The site on this Arabidopsis thaliana pectinesterase inhibitor domain-containing protein poses a mixed chemical problem. Its helices display acidic side chains beside leucine, valine and tyrosine, so a binder has to cover nonpolar surface without burying carboxylates that lack a partner. The binder here is a nanobody (VHH). All structures are computed, and each outcome reflects a predicted assessment of the interface rather than a measured affinity.

Target sequence: MAVNTSFCYEFMKSIPQIATLDIYDLTKFLINYDFQITLDLTKHFQSLTNNTTDRSSKDSYKLCLDLFSLIDPLETALKALAANDYDTLNTNIGVMSQYAEECGSELSSIIKPISKLSKGVSIVENVSDIVLVISECFLRKKKIRCKKSLPKSIIMN

Starting nanobody: DVQLVESGGGLVQPGGSLRLSCAASGRTFDIFAMGWFRQAPGKEREFVVAIYNKGITRDAVSLEGRFTISRDNAKNTVYLQINSLRPEDTAVYYCASRGLGSGKSIRDPSSYNYWGQGTLVTVSS

Co-folded model of the target and the binder:
Amino acid sequence: MAVNTSFCYEFMKSIPQIATLDIYDLTKFLINYDFQITLDLTKHFQSLTNNTTDRSSKDSYKLCLDLFSLIDPLETALKALAANDYDTLNTNIGVMSQYAEECGSELSSIIKPISKLSKGVSIVENVSDIVLVISECFLRKKKIRCKKSLPKSIIMN
Amino acid sequence: DVQLVESGGGLVQPGGSLRLSCAASGRTFDIFAMGWFRQAPGKEREFVVAIYNKGITRDAVSLEGRFTISRDNAKNTVYLQINSLRPEDTAVYYCASRGLGSGKSIRDPSSYNYWGQGTLVTVSS
């Protein structure tokens, strides 16, 4: 379980309201943030799938579209958080992280890359990884792999 | 751990069809996706088709839709249907599975954790 600490610090710093959230509300905020980015990405991937004529690139955009159109993991994660079911939370957020990694890999093989899409996909991946760390380290209170630092407001609950 | 056993390979005539099976056992609830790859003599292992646990499928564009994957969840088995067989389809066909955490493309063989032994398909004239 690893998170990009540089991303985590800069992302948390860029959203001032995070500093006032306890761990539960922070986790909920981050899952909803993934949801909003995923909706934006889906719109872009749908447009690219419709308007791309190169079959290889079209297939890669279609895969990203199909993966991010599966919002069931995010919905399940929110329900699991509300039920204090952290095993289900971890599994479903892990699926989102993997979808983002797979889409990112597809995008990196496209001859004409679109950096804005790659950045959005990377955001979903990194935010999902932060939720995994929070779930393991703070919600389940298991400390064995919690070596990455998080903002002090997260630690205080 | 996951164990994968392919079956159904053999000698077939051009234009024919063949159905390969891959039975999964062990920790099958950890499977996120399953795929078929093939390796022709003197060539690298290439992606054929895959299915995610949620049913999304992807096939190699170069194979022109002749290869179809399906899954029987009750039997923990995936199938590869090969239609309009050509001599260039002669290869060892491998079943593979992957769990969470790979992060690489479903088309990348390095993203797969477990592999079967392979089954030989020979297309003769």
């Amino acid at each position: 379980m690893a998170v990009n600490t540089s991303f985590c610090y800069e992302f948390m710093k860029s959203i001032p309201q995070i500093a006032t959230l306890d761990i539960y509300d922070l986790t909920k905020f981050l899952i909803n943030y993934d949801f909003q980015i995923t909706l934006d990405l889906t719109k872009h991937f749908q447009s690219l799938t419709n308007n791309t004529t190169d079959r290889s690139s079209k297939d890669s955009y279609k895969l990203c579209l199909d993966l991010f159109s599966l919002i069931d993991p995010l919905e399940t994660a929110l329900k699991a958080l509300a039920a204090n079911d952290y095993d289900t939370l971890n599994t479903n957020i892990g699926v989102m992280s993997q979808y983002a990694e797979e889409c990112g890999s597809e995008l990196s093989s496209i001859i004409k890359p679109i950096s804005k899409l790659s950045k959005g996909v990377s955001i979903v991946e990194n935010v999902s990884d932060i939720v995994l760390v929070i779930s393991e380290c703070f919600l389940r209170k298991k400390k064995i792999r919690c070596k990455k630092s998080l903002p002090k407001s997260i630690i205080m609950n | 751990d996951v164990q994968l056993v392919e079956s159904g390979g053999g000698l077939v005539q051009p234009g024919g069809s063949l159905r390969l099976s891959c039975a999964a056992s062990g920790r099958t609830f950890d499977i996120f996706a399953m795929g078929w790859f093939r390796q022709a003599p003197g060539k690298e292992r290439e992606f054929v088709v895959a299915i995610y646990n949620k049913g999304i499928t992807r096939d190699a564009v170069s194979l022109e839709g002749r290869f179809t994957i399906s899954r029987d969840n009750a039997k923990n088995t995936v199938y590869l249907q090969i239609n309009s067989l050509r001599p260039e389809d002669t290869a060892v066909y491998y079943c593979a599975s992957r769990g969470l955490g790979s992060g690489k493309s479903i088309r990348d063989p390095s993203s797969y954790n477990y592999w079967g032994q392979g089954t030989l398909v020979t297309v003769s004239s």

Numbering is sequential along each chain and follows no antibody scheme. In the starting design, which is the first baseline, binder F32, Y52, K54, I56 and L100 cover a patch that includes target L63, L67, L70, V95 and Y99. Binder R58, R98 and R107 pair with the surrounding acids.

## Variant 1: positions 98 and 105

With R to H at position 98 and S to N at position 105, both in CDR3, the nanobody is predicted to bind worse. Binder R98 forms a salt bridge with target E102, whereas the shorter, mostly neutral histidine only grazes target Q98. The hydrogen bond from binder position 105 moves from target E106 to target S105. Binder K104 gains contact with target E101, but salt bridges from binder R58 to target D66 and binder R107 to target D59 disappear. Reduced charge pairing is a likely cause, although the substitutions are not separated.

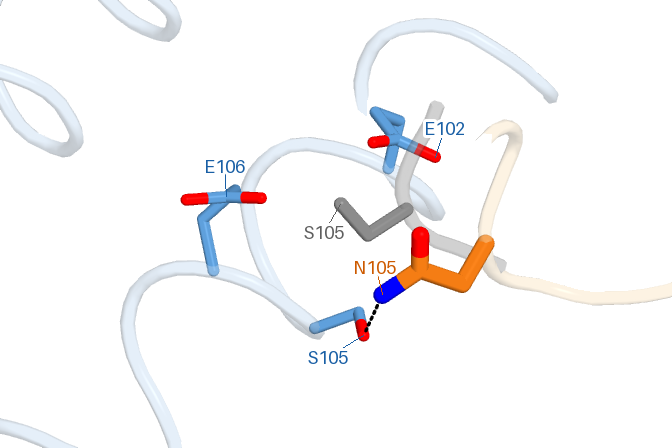
S to N at binder position 105, with the old side chain in gray, the new one in orange, and target E102, S105 and E106 in blue. Here and below, any dashes link polar atoms that lie close in one sampled model; the discussion ignores those that don't recur across predictions.

## Variant 2: positions 58 and 100

Combining R to Q at position 58 with L to N at position 100 gives a large predicted loss. In the baseline, R58 of CDR2 pairs with target D66, lies against K62 and L63, and hydrogen-bonds to the K62 backbone. Binder L100 rests on target V95 and Q98. The variant cannot be placed reliably, so its contacts are unknown. The missing charge, the missing nonpolar surface or both could be responsible.

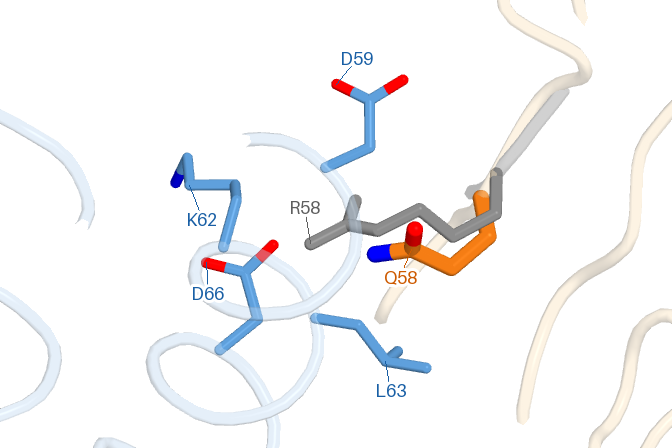
R to Q at binder position 58, with target D59, K62, L63 and D66.

## Variant 3: positions 102 and 105

S to G at position 102, together with S to N at position 105, comes out ahead in the prediction and becomes the baseline. The serines give up their hydrogen bonds to target Q98 and E106, respectively, and their replacements make only marginal contact. However, the backbone of binder G103 now bonds to target Q98, while binder F32 and K104 meet target E102 and E101, respectively. Glycine may let CDR3 settle more closely against the helix, though neither substitution can take sole credit.

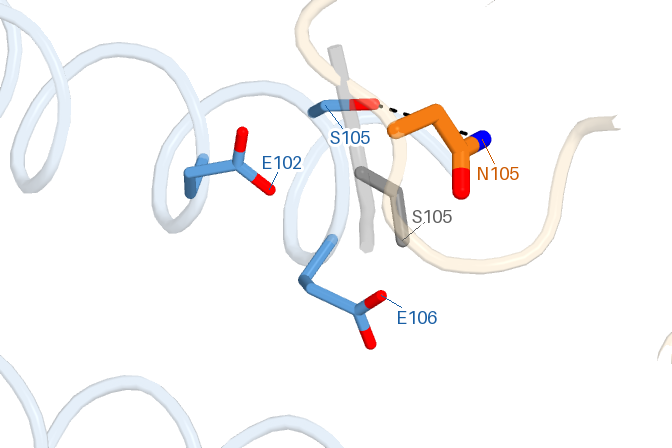
S to N at binder position 105, with target E102, S105 and E106.

## Variant 4: positions 32 and 103

After F to S at position 32 and G to D at position 103, predicted affinity decreases sharply. The ring of F32 in CDR1 lies against target Q98, Y99 and E102, and the binder G103 backbone bonds to target Q98. No dependable pose emerges for the variant. Serine probably cannot fill the space left by the ring, and aspartate may both restrict the loop and be repelled by the acidic surface.

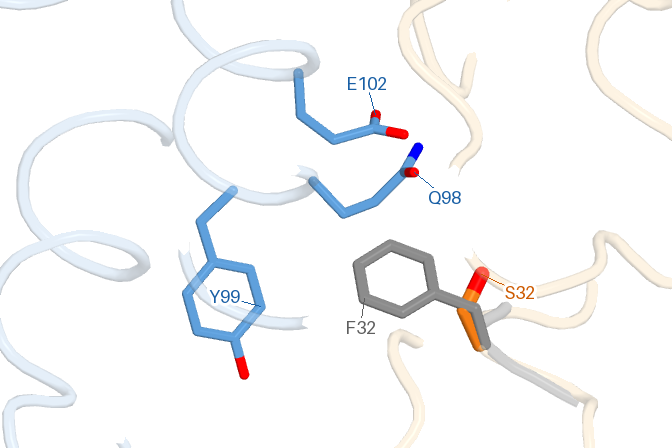
F to S at binder position 32, with the variant laid onto the earlier design's pose beside target Q98, Y99 and E102.

## Variant 5: position 52

The single substitution Y to K at position 52 underperforms in silico by a wide margin. This CDR2 tyrosine covers target L63 and L67 and hydrogen-bonds to target E102. With lysine, the arrangement of the complex is uncertain. Lysine could in principle pair with the glutamate, so the result suggests that positive charge cannot replace a broad ring over the leucines.

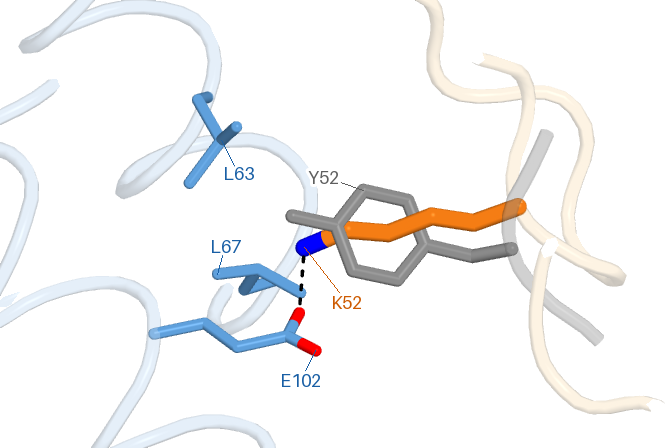
Y to K at binder position 52, with target L63, L67 and E102.

## Variant 6: positions 32 and 53

A variant carrying F to Q at position 32 and N to Q at position 53 is predicted to bind far worse. Binder N53 only brushes target Y99 in the baseline, while binder F32 sits against target Q98, Y99 and E102. The new residues have no trustworthy placement. Removal of the ring is shared with variant 4 and is a plausible cause, but a second substitution accompanies it in both cases.

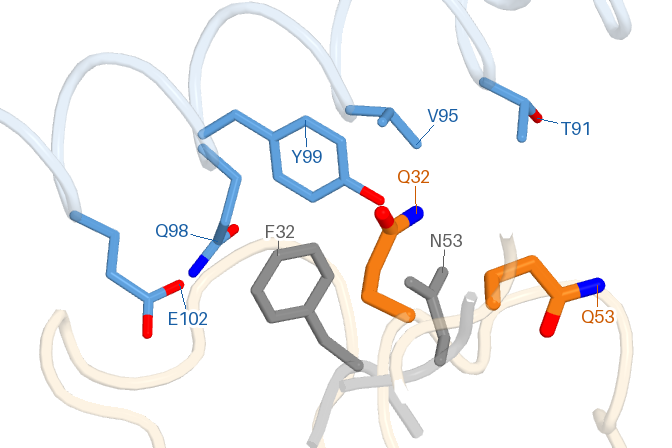
F to Q at binder position 32 and N to Q at position 53, with target T91, V95, Q98, Y99 and E102.

## Variant 7: position 53

With N to D at position 53 alone, predicted affinity increases, and the substitution is carried forward. A glancing contact with target Y99 becomes a hydrogen bond, and the backbone of binder I106 gains a bond to target E102. Aspartate is about the size of asparagine, but its carboxylate is a stronger acceptor for a tyrosine hydroxyl. That local match probably explains why a negative charge suits this position despite the acidity of the site.

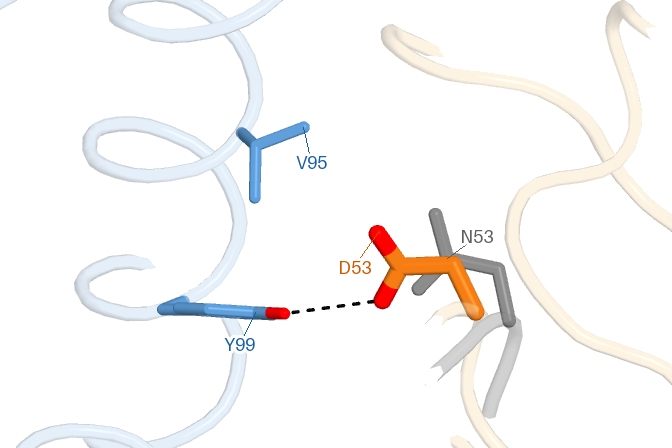
N to D at binder position 53, with target V95 and Y99.

## Variant 8: positions 100 and 107

L to Y at position 100 plus R to Y at position 107 comes out far behind in the prediction. Binder L100 touches target G94, V95 and Q98, of which tyrosine retains only V95. At binder position 107, salt bridges with target D59 and E106 give way to a hydrogen bond to E106. Binder R58 also leaves target D59 and D66 for E106, and binder I56 loses target L70. The cost thus appears to spread from CDR3 into CDR2.

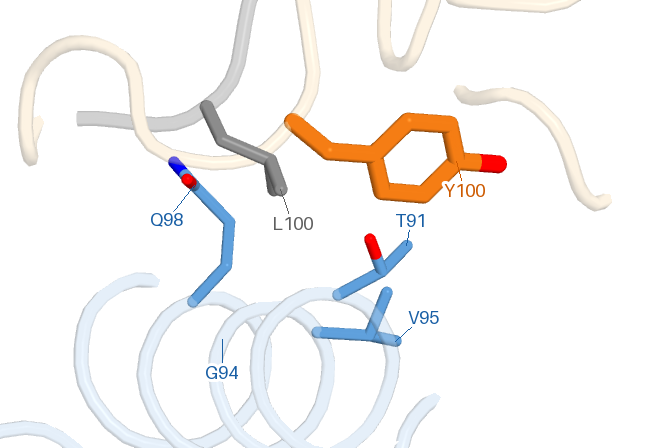
L to Y at binder position 100, with target T91, G94, V95 and Q98.

## Variant 9: positions 54 and 104

The pair K to R at position 54 and K to S at position 104 outperforms the baseline in silico, and both are kept. Binder K54 simply rests on target L70. Arginine keeps that contact, extends to target P73, forms a salt bridge with D72 and hydrogen-bonds to N92. Binder position 104 contacts target E101 with either side chain. Elsewhere, binder D53 settles against target Y99, and the bond from binder I106 to target E102 is lost. The broad guanidinium group, able to engage several partners, is the likelier source of the gain, but it is not tested alone.

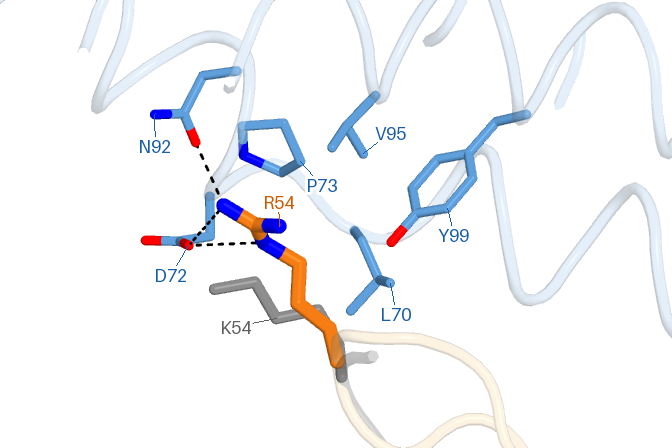
K to R at binder position 54, with target residues including L70, D72, P73 and N92.

## Variant 10: position 98

On its own, R to N at position 98 produces a large predicted loss. A hydrogen bond to target Q98 replaces the salt bridge with target E102. Binder F32, D53 and L100 lose packing against target E102, Y99 and G94, respectively. New contacts from binder I106 to target E102 and from binder R58 to the target D59 backbone do not compensate. Consistent with variant 1, this position appears to need a long, charged side chain that reaches the glutamate.

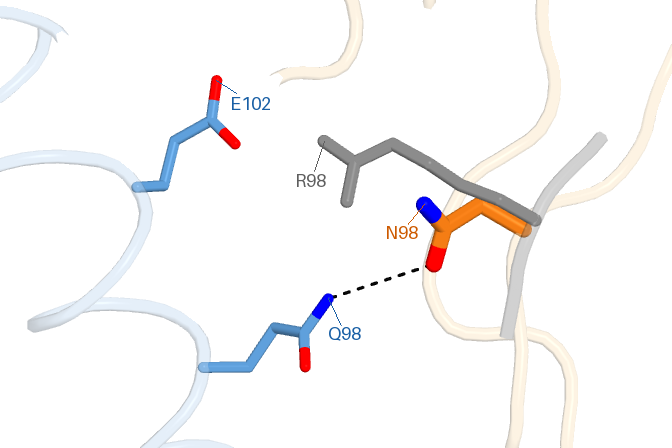
R to N at binder position 98, with target Q98 and E102.

## Variant 11: position 52

Y to H at position 52 yields a nanobody that is predicted to bind far worse. The modelled complex is too uncertain to show what replaces the tyrosine's contacts with target L63, L67 and E102. Histidine is aromatic but smaller and more polar, and it probably cannot span the leucines and the glutamate. Together with the lysine result, this points to a need for both nonpolar area and hydrogen-bonding reach.

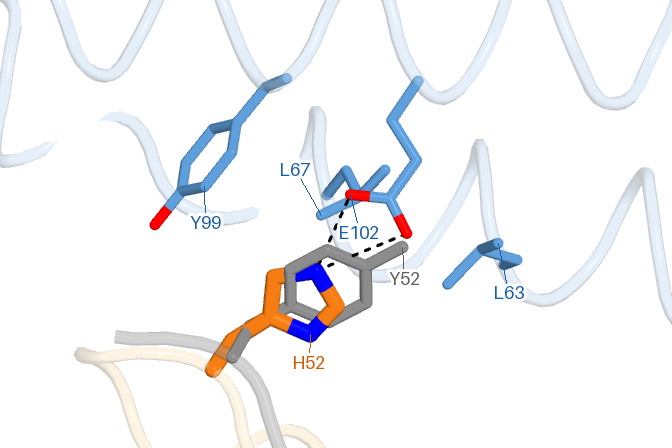
Y to H at binder position 52, with target L63, L67, Y99 and E102.

## Variant 12: positions 32 and 54

When F to G at position 32 accompanies R to I at position 54, predicted affinity decreases steeply. Glycine has no side chain to lay against target Q98, Y99 and E102, and isoleucine cannot reproduce the polar bonds to target D72 and N92. Either deficit could matter, and the variant has no reliable pose to help distinguish them.

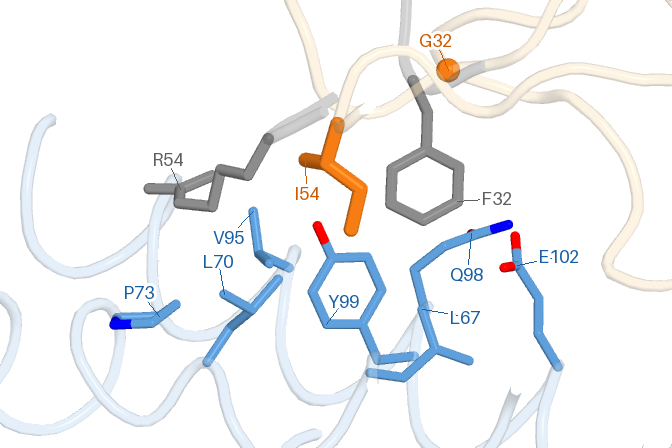
R to I at binder position 54 and F to G at position 32, with target residues including L70, P73, Q98, Y99 and E102.

## Variant 13: positions 56 and 106

The combination of I to F at position 56 and I to K at position 106 strongly underperforms in silico. Phenylalanine keeps the contacts of binder I56 with target D66, L67 and L70 and adds L63. Lysine turns a peripheral CDR3 residue into a salt-bridge partner for target D59 and E106. Meanwhile, binder F32, Y52 and D53 lose packing against target E102, L67 and Y99, respectively. The larger side chains may displace these neighbours, although the contacts do not fully explain so large a loss.

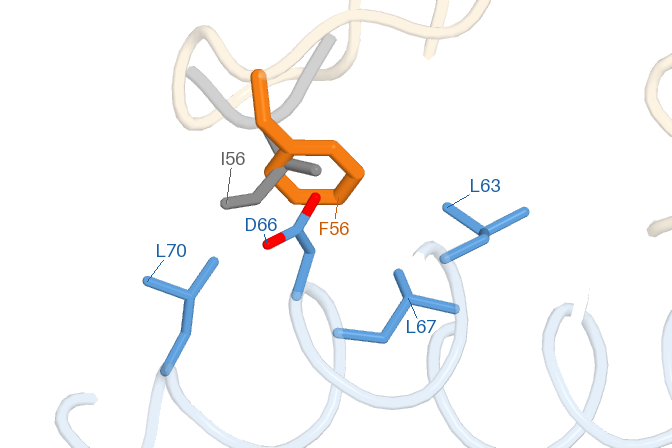
I to F at binder position 56, with target L63, D66, L67 and L70.

## Variant 14: positions 53 and 58

With D to V at position 53 and R to L at position 58, the design comes out far behind in the prediction. In the baseline, binder D53 bonds to target Y99, and binder R58 engages target D59, D66 and the K62 backbone. The variant's binding geometry is unresolved, but hydrocarbon side chains can make none of these polar bonds, which plausibly accounts for the result.

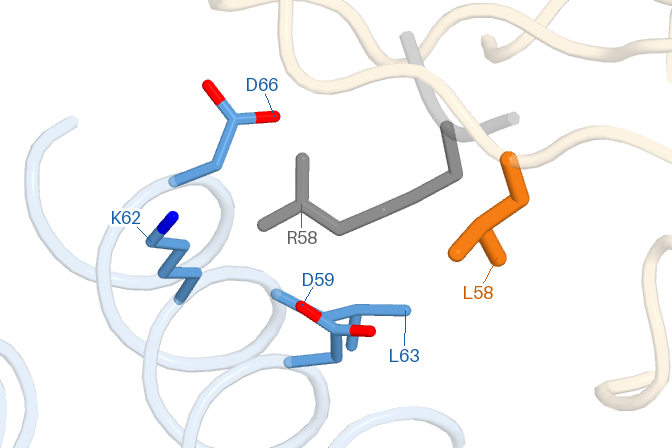
R to L at binder position 58, with target D59, K62, L63 and D66.

## Variant 15: positions 54 and 98

R to V at position 54 and R to H at position 98 together bring a large predicted loss. They remove the arginines that pair with target D72 and E102, and no convincing complex is obtained. The result agrees with the earlier substitutions at binder position 98, while the share due to valine remains unknown.

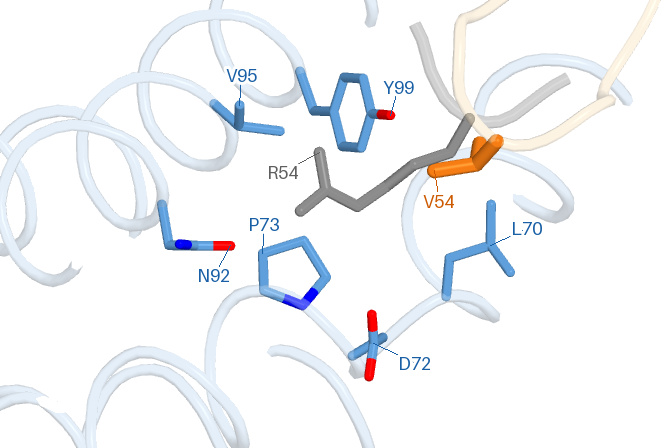
R to V at binder position 54, with target residues including L70, D72, P73 and N92.

## The resulting design

Variant 9 is the best design overall. It is predicted to bind far better than the start, and its interface is modelled with confidence. It carries N to D at position 53, K to R at position 54, S to G at position 102, K to S at position 104 and S to N at position 105.

Final nanobody: DVQLVESGGGLVQPGGSLRLSCAASGRTFDIFAMGWFRQAPGKEREFVVAIYDRGITRDAVSLEGRFTISRDNAKNTVYLQINSLRPEDTAVYYCASRGLGGGSNIRDPSSYNYWGQGTLVTVSS

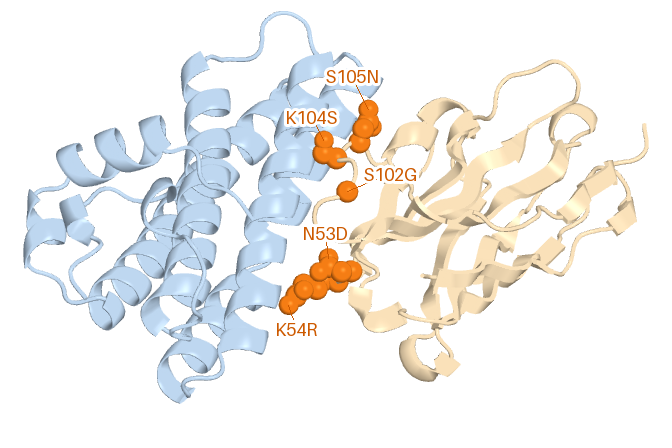
The whole final complex, with the target in pale blue, the binder in pale orange and side chains that differ from the start as orange spheres.

## What the predictions favor

The predictions favor an aromatic and aliphatic core surrounded by arginines. Binder Y52 covers target L63 and L67 while bonding to E102, and binder F32 lies against target Q98, Y99 and E102. Binder I56 and L100 complete the nonpolar cover. Arginines at binder positions 54, 58, 98 and 107 meet the target acids: D72, D59 with D66, E102, and D59 with E106, respectively. A short acceptor, aspartate, suits binder position 53 opposite target Y99, and a glycine-rich CDR3 offers its backbone to target Q98.

The evidence is most direct for binder Y52, D53 and R98, where single substitutions isolate the effect. The other preferences rest on paired substitutions and modelled contacts. The predictions disfavor replacing the aromatic residues, neutralizing the arginines and, less certainly, putting larger rings at binder positions 56 and 100. Added salt bridges appear to help only when the central packing stays intact.